# Reading an antibody interface with an excisionase family protein

The target was an excisionase family DNA binding domain protein from Ktedonobacter racemifer DSM 44963: MKRRTLTAQDEPPHPPIQLQPLLIDVDTVAVVLSMGRTKVYELIAREELPVLRFGKAVRVYLPELQAWIVRRIQSERDLIA

The starting binder was an antibody Fv: VH: QVQLQESGPGLVKPSETLSVTCTVSGGSVSSSRVLDGWIRQPPGKGLEWIGSIFNGVSTNYNPSLKSRVTISVDTSKNQFSLKLSSVTAADTAVYYCARMELIYDYEEGILTFAGFPHWGQGTLVTVSS VL: DIQMTQSPSTLSASVGDSVTITCRASQSIDSKLAWYQQKPGKAPKLLIYKASTLQSGVPSRFSGSGSGTEFTLTISSLQPDDFATYYCQQYLGPLYTFGQGTKLEIK

Structure prediction before any mutation:
């Protein structure tokens, strides 16, 4: 039996006590990375920056962005060494 | 609630470095949701954003000042600071620290900024020979 | 770099009047616009964010509208406490800019 199917644009309800909504938009990514908006969109287009899509909306999971920064630093070291 | 308080030198000589410090209480300078900024106001003039630091690490600076500006954090004192090098009389201003926080936007379903709701009282720094 | 232009620079009005202040962005900032009130010797106070959302504790006679590049702050039924300088500010980021200010004076 199917009651209701969640789409990519729907977020499930979160318990109010401990849940922290952690999605940010591209403009906030630009702040976090100290980059221009155009450069952030280039990273998205190259599939280098992991994103979530909810219809036309592009969202980034903030903890994943932080982990991505760490992985990118390691990758740059490996290329230089 | 979060409170911000500036402290600064009052008077700085031309060509030297201006240094002001913002002490934060009721919150952390290194929170993953916090953008702390410096804004200045020359006497009788408008507000000018100088720069900001997000999560205690990610800095952005006003391009017109970028070559002279450093913003840093001291987590042990829960402070963030502005250094502005090679000052002239044009740098005479009230210096404000201010904070934006990522807050939840229920319409968009994201964390987003909402302007600067928290400001210090300001500290006047005069550049005079 | 996004320039913010306010008009008028100075506005004279009487208690009870309604006034409108305009802010224009040099490129689209969506709705990422804030309005601040500042009184002499005091820090700016956030009135409105997201172009039209009132900050907690701000009287409902303040309202904001607009998106993209053109924005307005309207103050209806002016009170003596409303005579101050008003600034708009874009917060699209990662760079932020203020308008040059509008001084609202008592007539």

Numbering is sequential along each chain shown, and binder residues are marked heavy or light. Nothing was tested at the bench, so all structures and effects on binding are a model's predictions.

The site centred on a target helix bearing D27, T28, V31 and V32. Heavy CDR-H3 lay along the preceding loop, target P21 to D25, and reached target R59. Heavy CDR-H2 met target V31, V32 and S34, while the light chain faced target D25, D27, A30 and V31.

## Around the target helix

The mutant heavy L102Q with light D30E/G93F scored below the starting design. Heavy L102 had rested on target T28, light D30 had sat near the similarly charged target D27, and light G93 had grazed target V31. The mutations added polarity at a packing site, kept the negative charge and introduced a bulky ring, but without a reliable predicted complex none could be singled out.

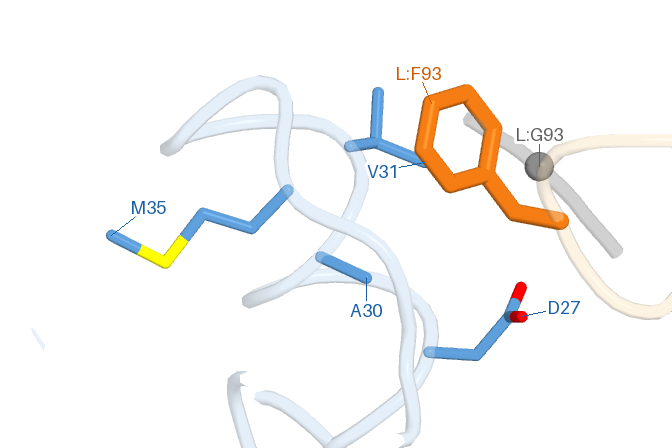
Light G93F near target D27, A30, V31 and M35, with the old side chain gray, the new one orange and target residues blue. Throughout, dashed lines are the polar contacts of just the one model drawn; some don't hold up in repeat predictions, and the text doesn't count them.

With light L92Y, in CDR-L3, predicted binding was essentially unchanged. Leucine had lain against target D27; tyrosine also reached target R37, which formed hydrogen bonds with the loop's backbone. Heavy F54 and I110, however, lost their packing against target V31 and I24 respectively, perhaps cancelling the gain. The mutation was not kept.

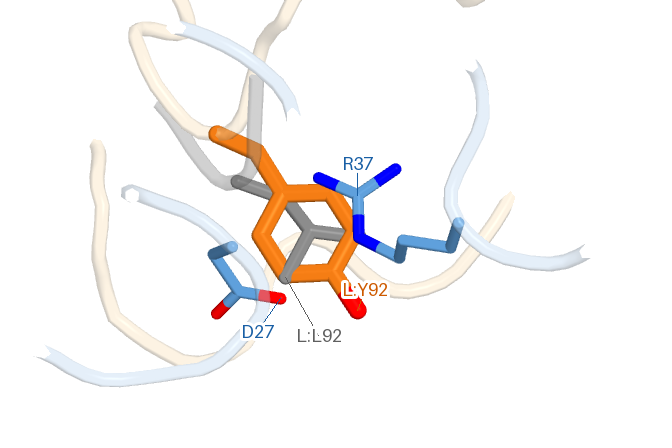
Light L92Y beside target D27 and R37.

## CDR-H3 and neighbouring loops

Heavy I110G scored far below the starting design. The isoleucine had nestled among target L23, I24, D25 and R59, and the mutant could not be placed with confidence. Glycine removes that hydrophobic bulk and loosens the backbone, either of which could have unsettled CDR-H3.

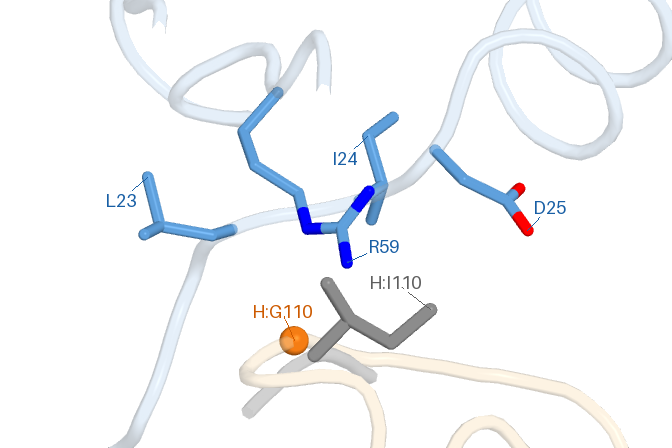
Heavy I110G laid onto the earlier pose, with target L23, I24, D25 and R59.

Combining heavy T59V/L102F with light K32L gave a poorer predicted binder, whose position was uncertain. Leucine could not replace the salt bridges from light K32 to target D25 and D27, and phenylalanine may have crowded target T28. Heavy T59 had bonded to target S34 through its backbone, which valine could in principle still do.

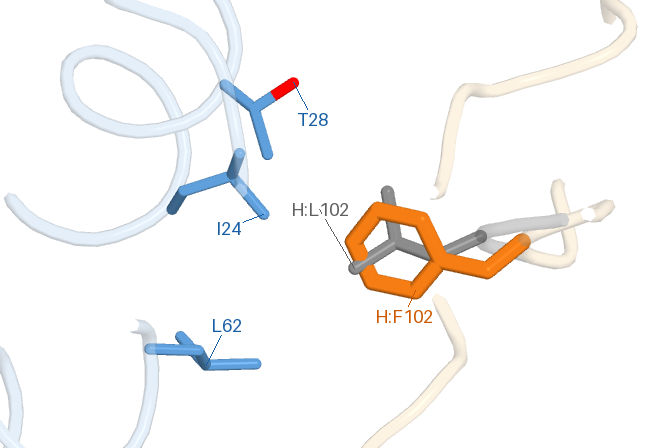
Heavy L102F overlaid on the earlier pose, near target I24, T28 and L62.

Heavy L102V alone greatly reduced predicted binding, and no dependable complex emerged. Valine is hydrophobic like leucine, but shorter and branched nearer the backbone. Reach or shape therefore seemed to matter beside target T28.

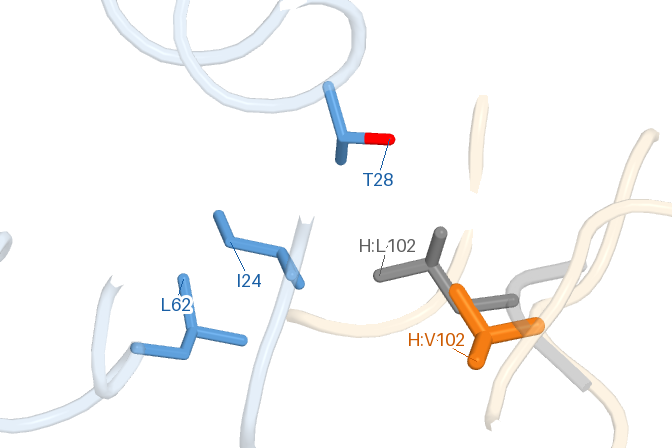
Heavy L102V laid onto the earlier pose, with target I24, T28 and L62.

For heavy L102F/G109L/T112V, predicted binding fell sharply. Beyond replacing the leucine against target T28, the mutant enlarged heavy G109, which had brushed target L23, and altered heavy T112, which had no consistent partner. The loop's shape may have suffered, but the structure was too uncertain to tell.

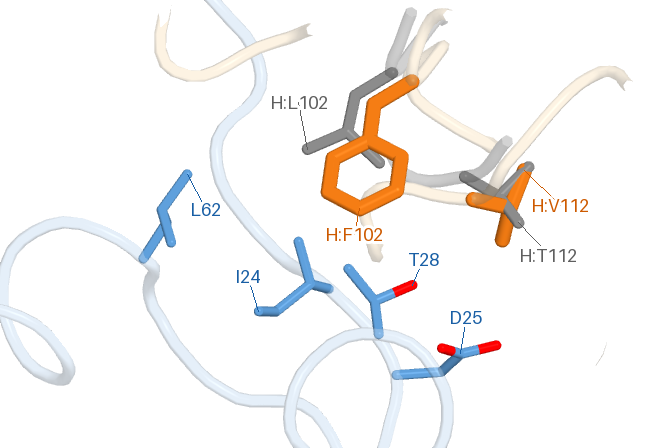
Heavy L102F/T112V overlaid on the earlier pose, with target I24, D25, T28 and L62.

## CDR-H1 and CDR-H2

Heavy L35T/F54Y with light D30S scored below the starting design, still the best design so far. Heavy L35 had skimmed target V31, and heavy F54 had covered target V31 and V32. Added hydroxyls near these valines may have outweighed removing the negative charge near target D27, though no trustworthy structure supported that reading.

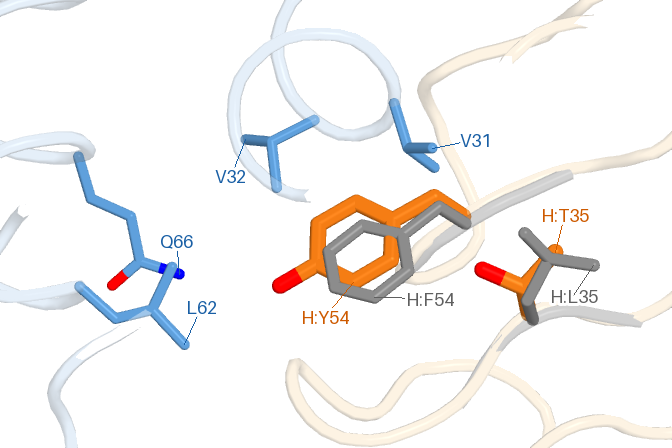
Heavy L35T/F54Y laid onto the earlier pose, with target V31, V32, L62 and Q66.

Heavy R33F improved predicted binding and became the best design so far. The CDR-H1 arginine had only grazed target L22, whereas phenylalanine settled against target L62. An uncharged ring plausibly suited this leucine surface better. The binder also shifted, bringing light L92 against target R37.

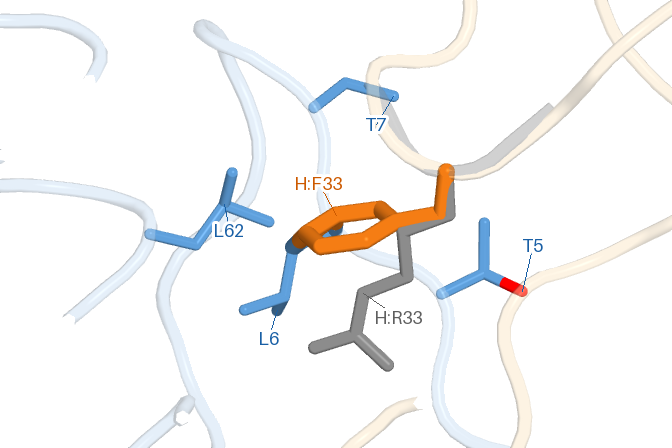
Heavy R33F, with the old binder laid onto the new pose, near target T5, L6, T7 and L62.

## CDR-L3 opposite target D27 and R37

Light L92Y, now added to heavy R33F, scored far above the best design so far and was carried forward. Tyrosine kept leucine's contacts with target D27 and R37 and gained a backbone hydrogen bond to the arginine. As the binder shifted again, the light G93 backbone bonded to both residues, heavy N60 bonded to the backbone of target V31, and light D30 no longer sat close to target D27.

The same mutation had made no clear difference without heavy R33F. This time the packing by heavy F54 and I110 survived, suggesting that the repositioned binder accommodated the ring better.

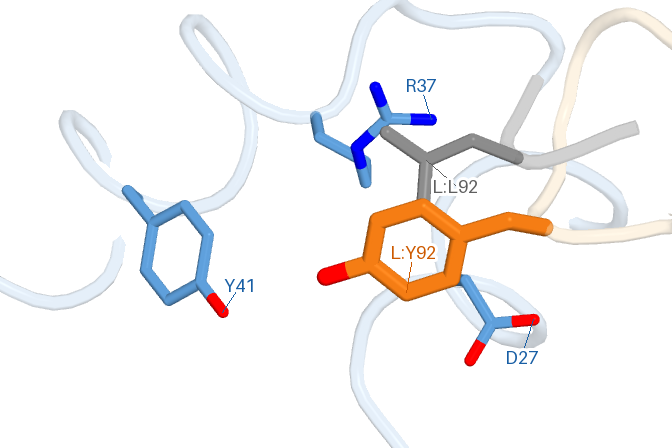
Light L92Y with target D27, R37 and Y41.

Light Y92S gave a poorer predicted binder. Serine made hydrogen bonds to target D27 and R37, but the ring's packing and the backbone bonds from light G93 disappeared, and light D30 again approached target D27. A small polar group apparently could not substitute for a broad aromatic surface.

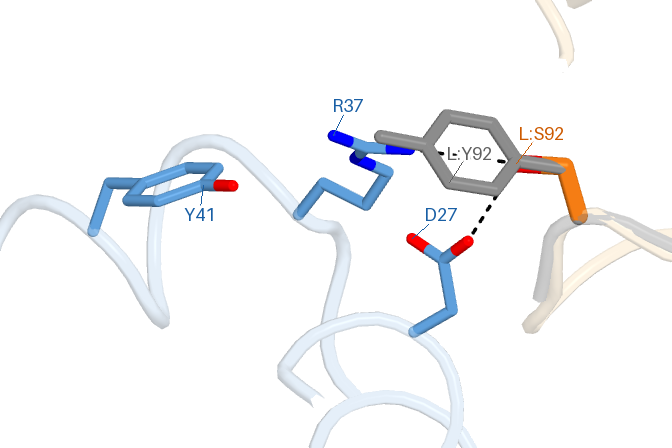
Light Y92S with target D27, R37 and Y41.

## The charged patch and the rim

Predicted binding dropped steeply with heavy S58G/Y106E and light K32Y, and the binder's placement became unclear. The mutations removed the CDR-H2 serine that had bonded to the backbone of target V32 and the lysine paired with target D25 and D27. Heavy Y106 had made no lasting contact. Lost charge pairing was a plausible cause, but was not isolated.

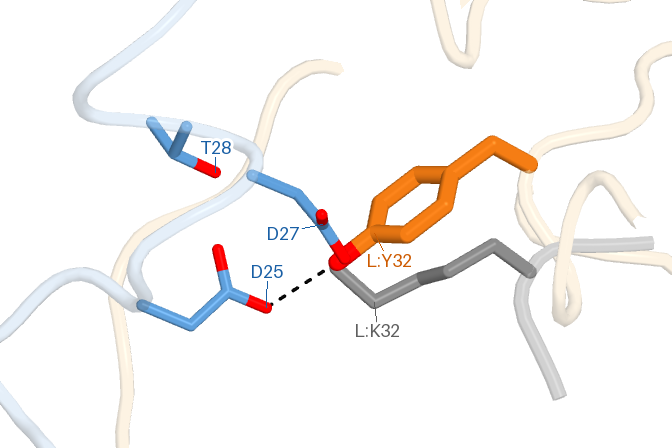
Light K32Y facing target D25, D27 and T28.

Heavy S32T/F33N/Y106E scored below the best design so far. Heavy positions 32 and 106 had no steady partners before or after, while asparagine at heavy 33 scarcely reached target L62. Weaker hydrophobic packing there was the most direct explanation, although light G93 also lost its bond to target D27.

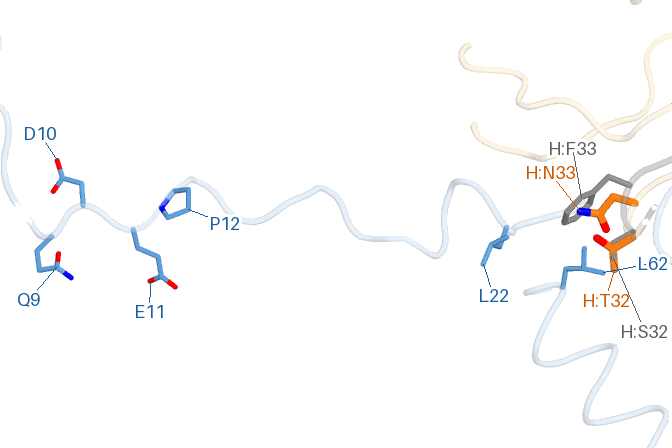
Heavy S32T/F33N with target Q9, D10, E11, P12, L22 and L62.

## The hydrophobic surface from target P21 to V32

Light Y96G made a much poorer predicted binder. This CDR-L3 tyrosine had only brushed target V31, and glycine made no steady contact. The binder shifted and found new contacts, but heavy F54 and N60 lost their packing and hydrogen bond with target V31, and light Y92 lost its bond to target R37. The ring may have served mainly to brace the surrounding loops.

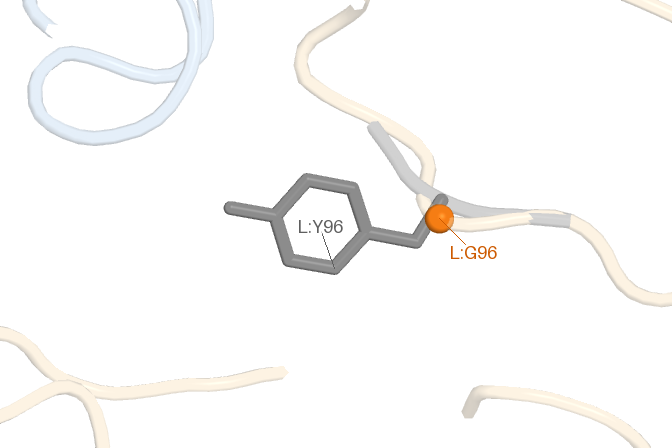
Light Y96G, with the old binder laid onto the new pose and no target residue close enough to draw.

Heavy F33L/F113L with light Y96F scored far below the best design so far. The heavy chain's phenylalanines had pressed against target L62 and V31 respectively, and the smaller leucines made only glancing contact. Light F96 gained packing against target V31, while light G93 lost its bond to target D27. Poorer filling of the interface seemed likely, though each mutation's share remained unknown.

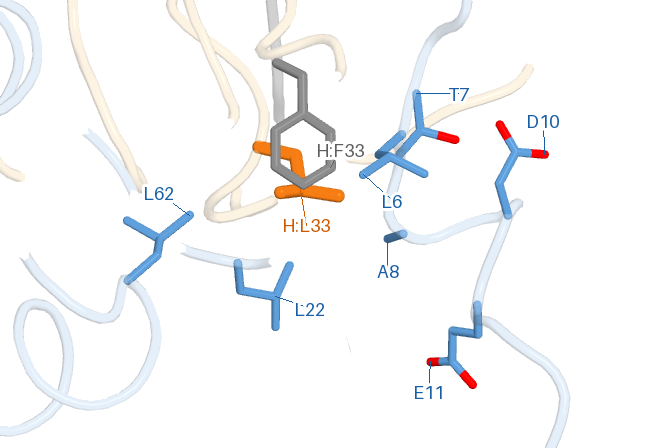
Heavy F33L with target L6, T7, A8, D10, E11, L22 and L62.

With heavy F54Y/L111Y and light Y92F, predicted binding improved, and all three mutations were kept. Heavy Y111 retained the backbone pairing with target L23 and extended leucine's contact with target L22 to P21; aromatic rings often sit well against proline. Light F92 preserved tyrosine's contacts, suggesting that the hydroxyl was dispensable. Heavy Y54 stayed on target V32, while heavy L35 took over from heavy positions 54 and 113 against target V31. Heavy F33 moved from target L62 to L22. No single mutation could be credited.

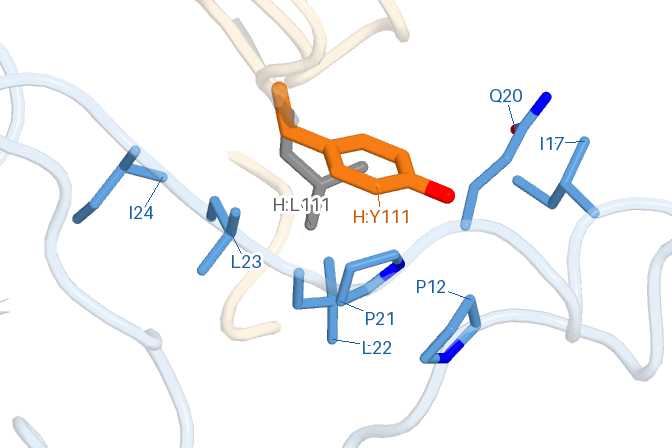
Heavy L111Y with target P12, I17, Q20, P21, L22, L23 and I24.

## The whole interface

The best design overall carried heavy R33F/F54Y/L111Y and light L92F, and scored far above the start with a confidently predicted interface.

Its sequence was: VH: QVQLQESGPGLVKPSETLSVTCTVSGGSVSSSFVLDGWIRQPPGKGLEWIGSIYNGVSTNYNPSLKSRVTISVDTSKNQFSLKLSSVTAADTAVYYCARMELIYDYEEGIYTFAGFPHWGQGTLVTVSS VL: DIQMTQSPSTLSASVGDSVTITCRASQSIDSKLAWYQQKPGKAPKLLIYKASTLQSGVPSRFSGSGSGTEFTLTISSLQPDDFATYYCQQYFGPLYTFGQGTKLEIK

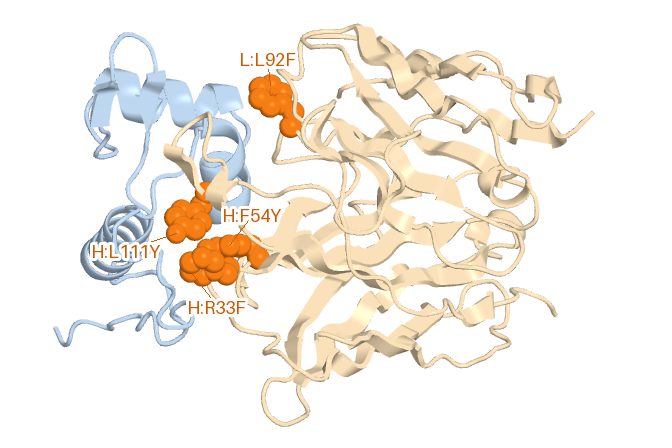
The final complex, with the target pale blue, the binder pale orange and side chains that differ from the start as orange spheres.

Against this target, the predictions favored aromatic rings at heavy 33, near target P12, L22 and L62, and at light 92, against target D27 and R37, where tyrosine helped only after heavy R33F. They also favored keeping heavy L102, heavy I110 along target L23 to D25, and the bulk of light Y96. Shortening any of those three alone greatly reduced predicted binding.

Less directly, they supported tyrosine at heavy 111 over target P21 and L22, phenylalanine at heavy 113 against the helix, and complementary charges: light K32 opposite target D25 and D27, and heavy E108 opposite target R59. They argued against trading these rings and large hydrophobic side chains for glycine or small polar residues, even where direct contact looked slight.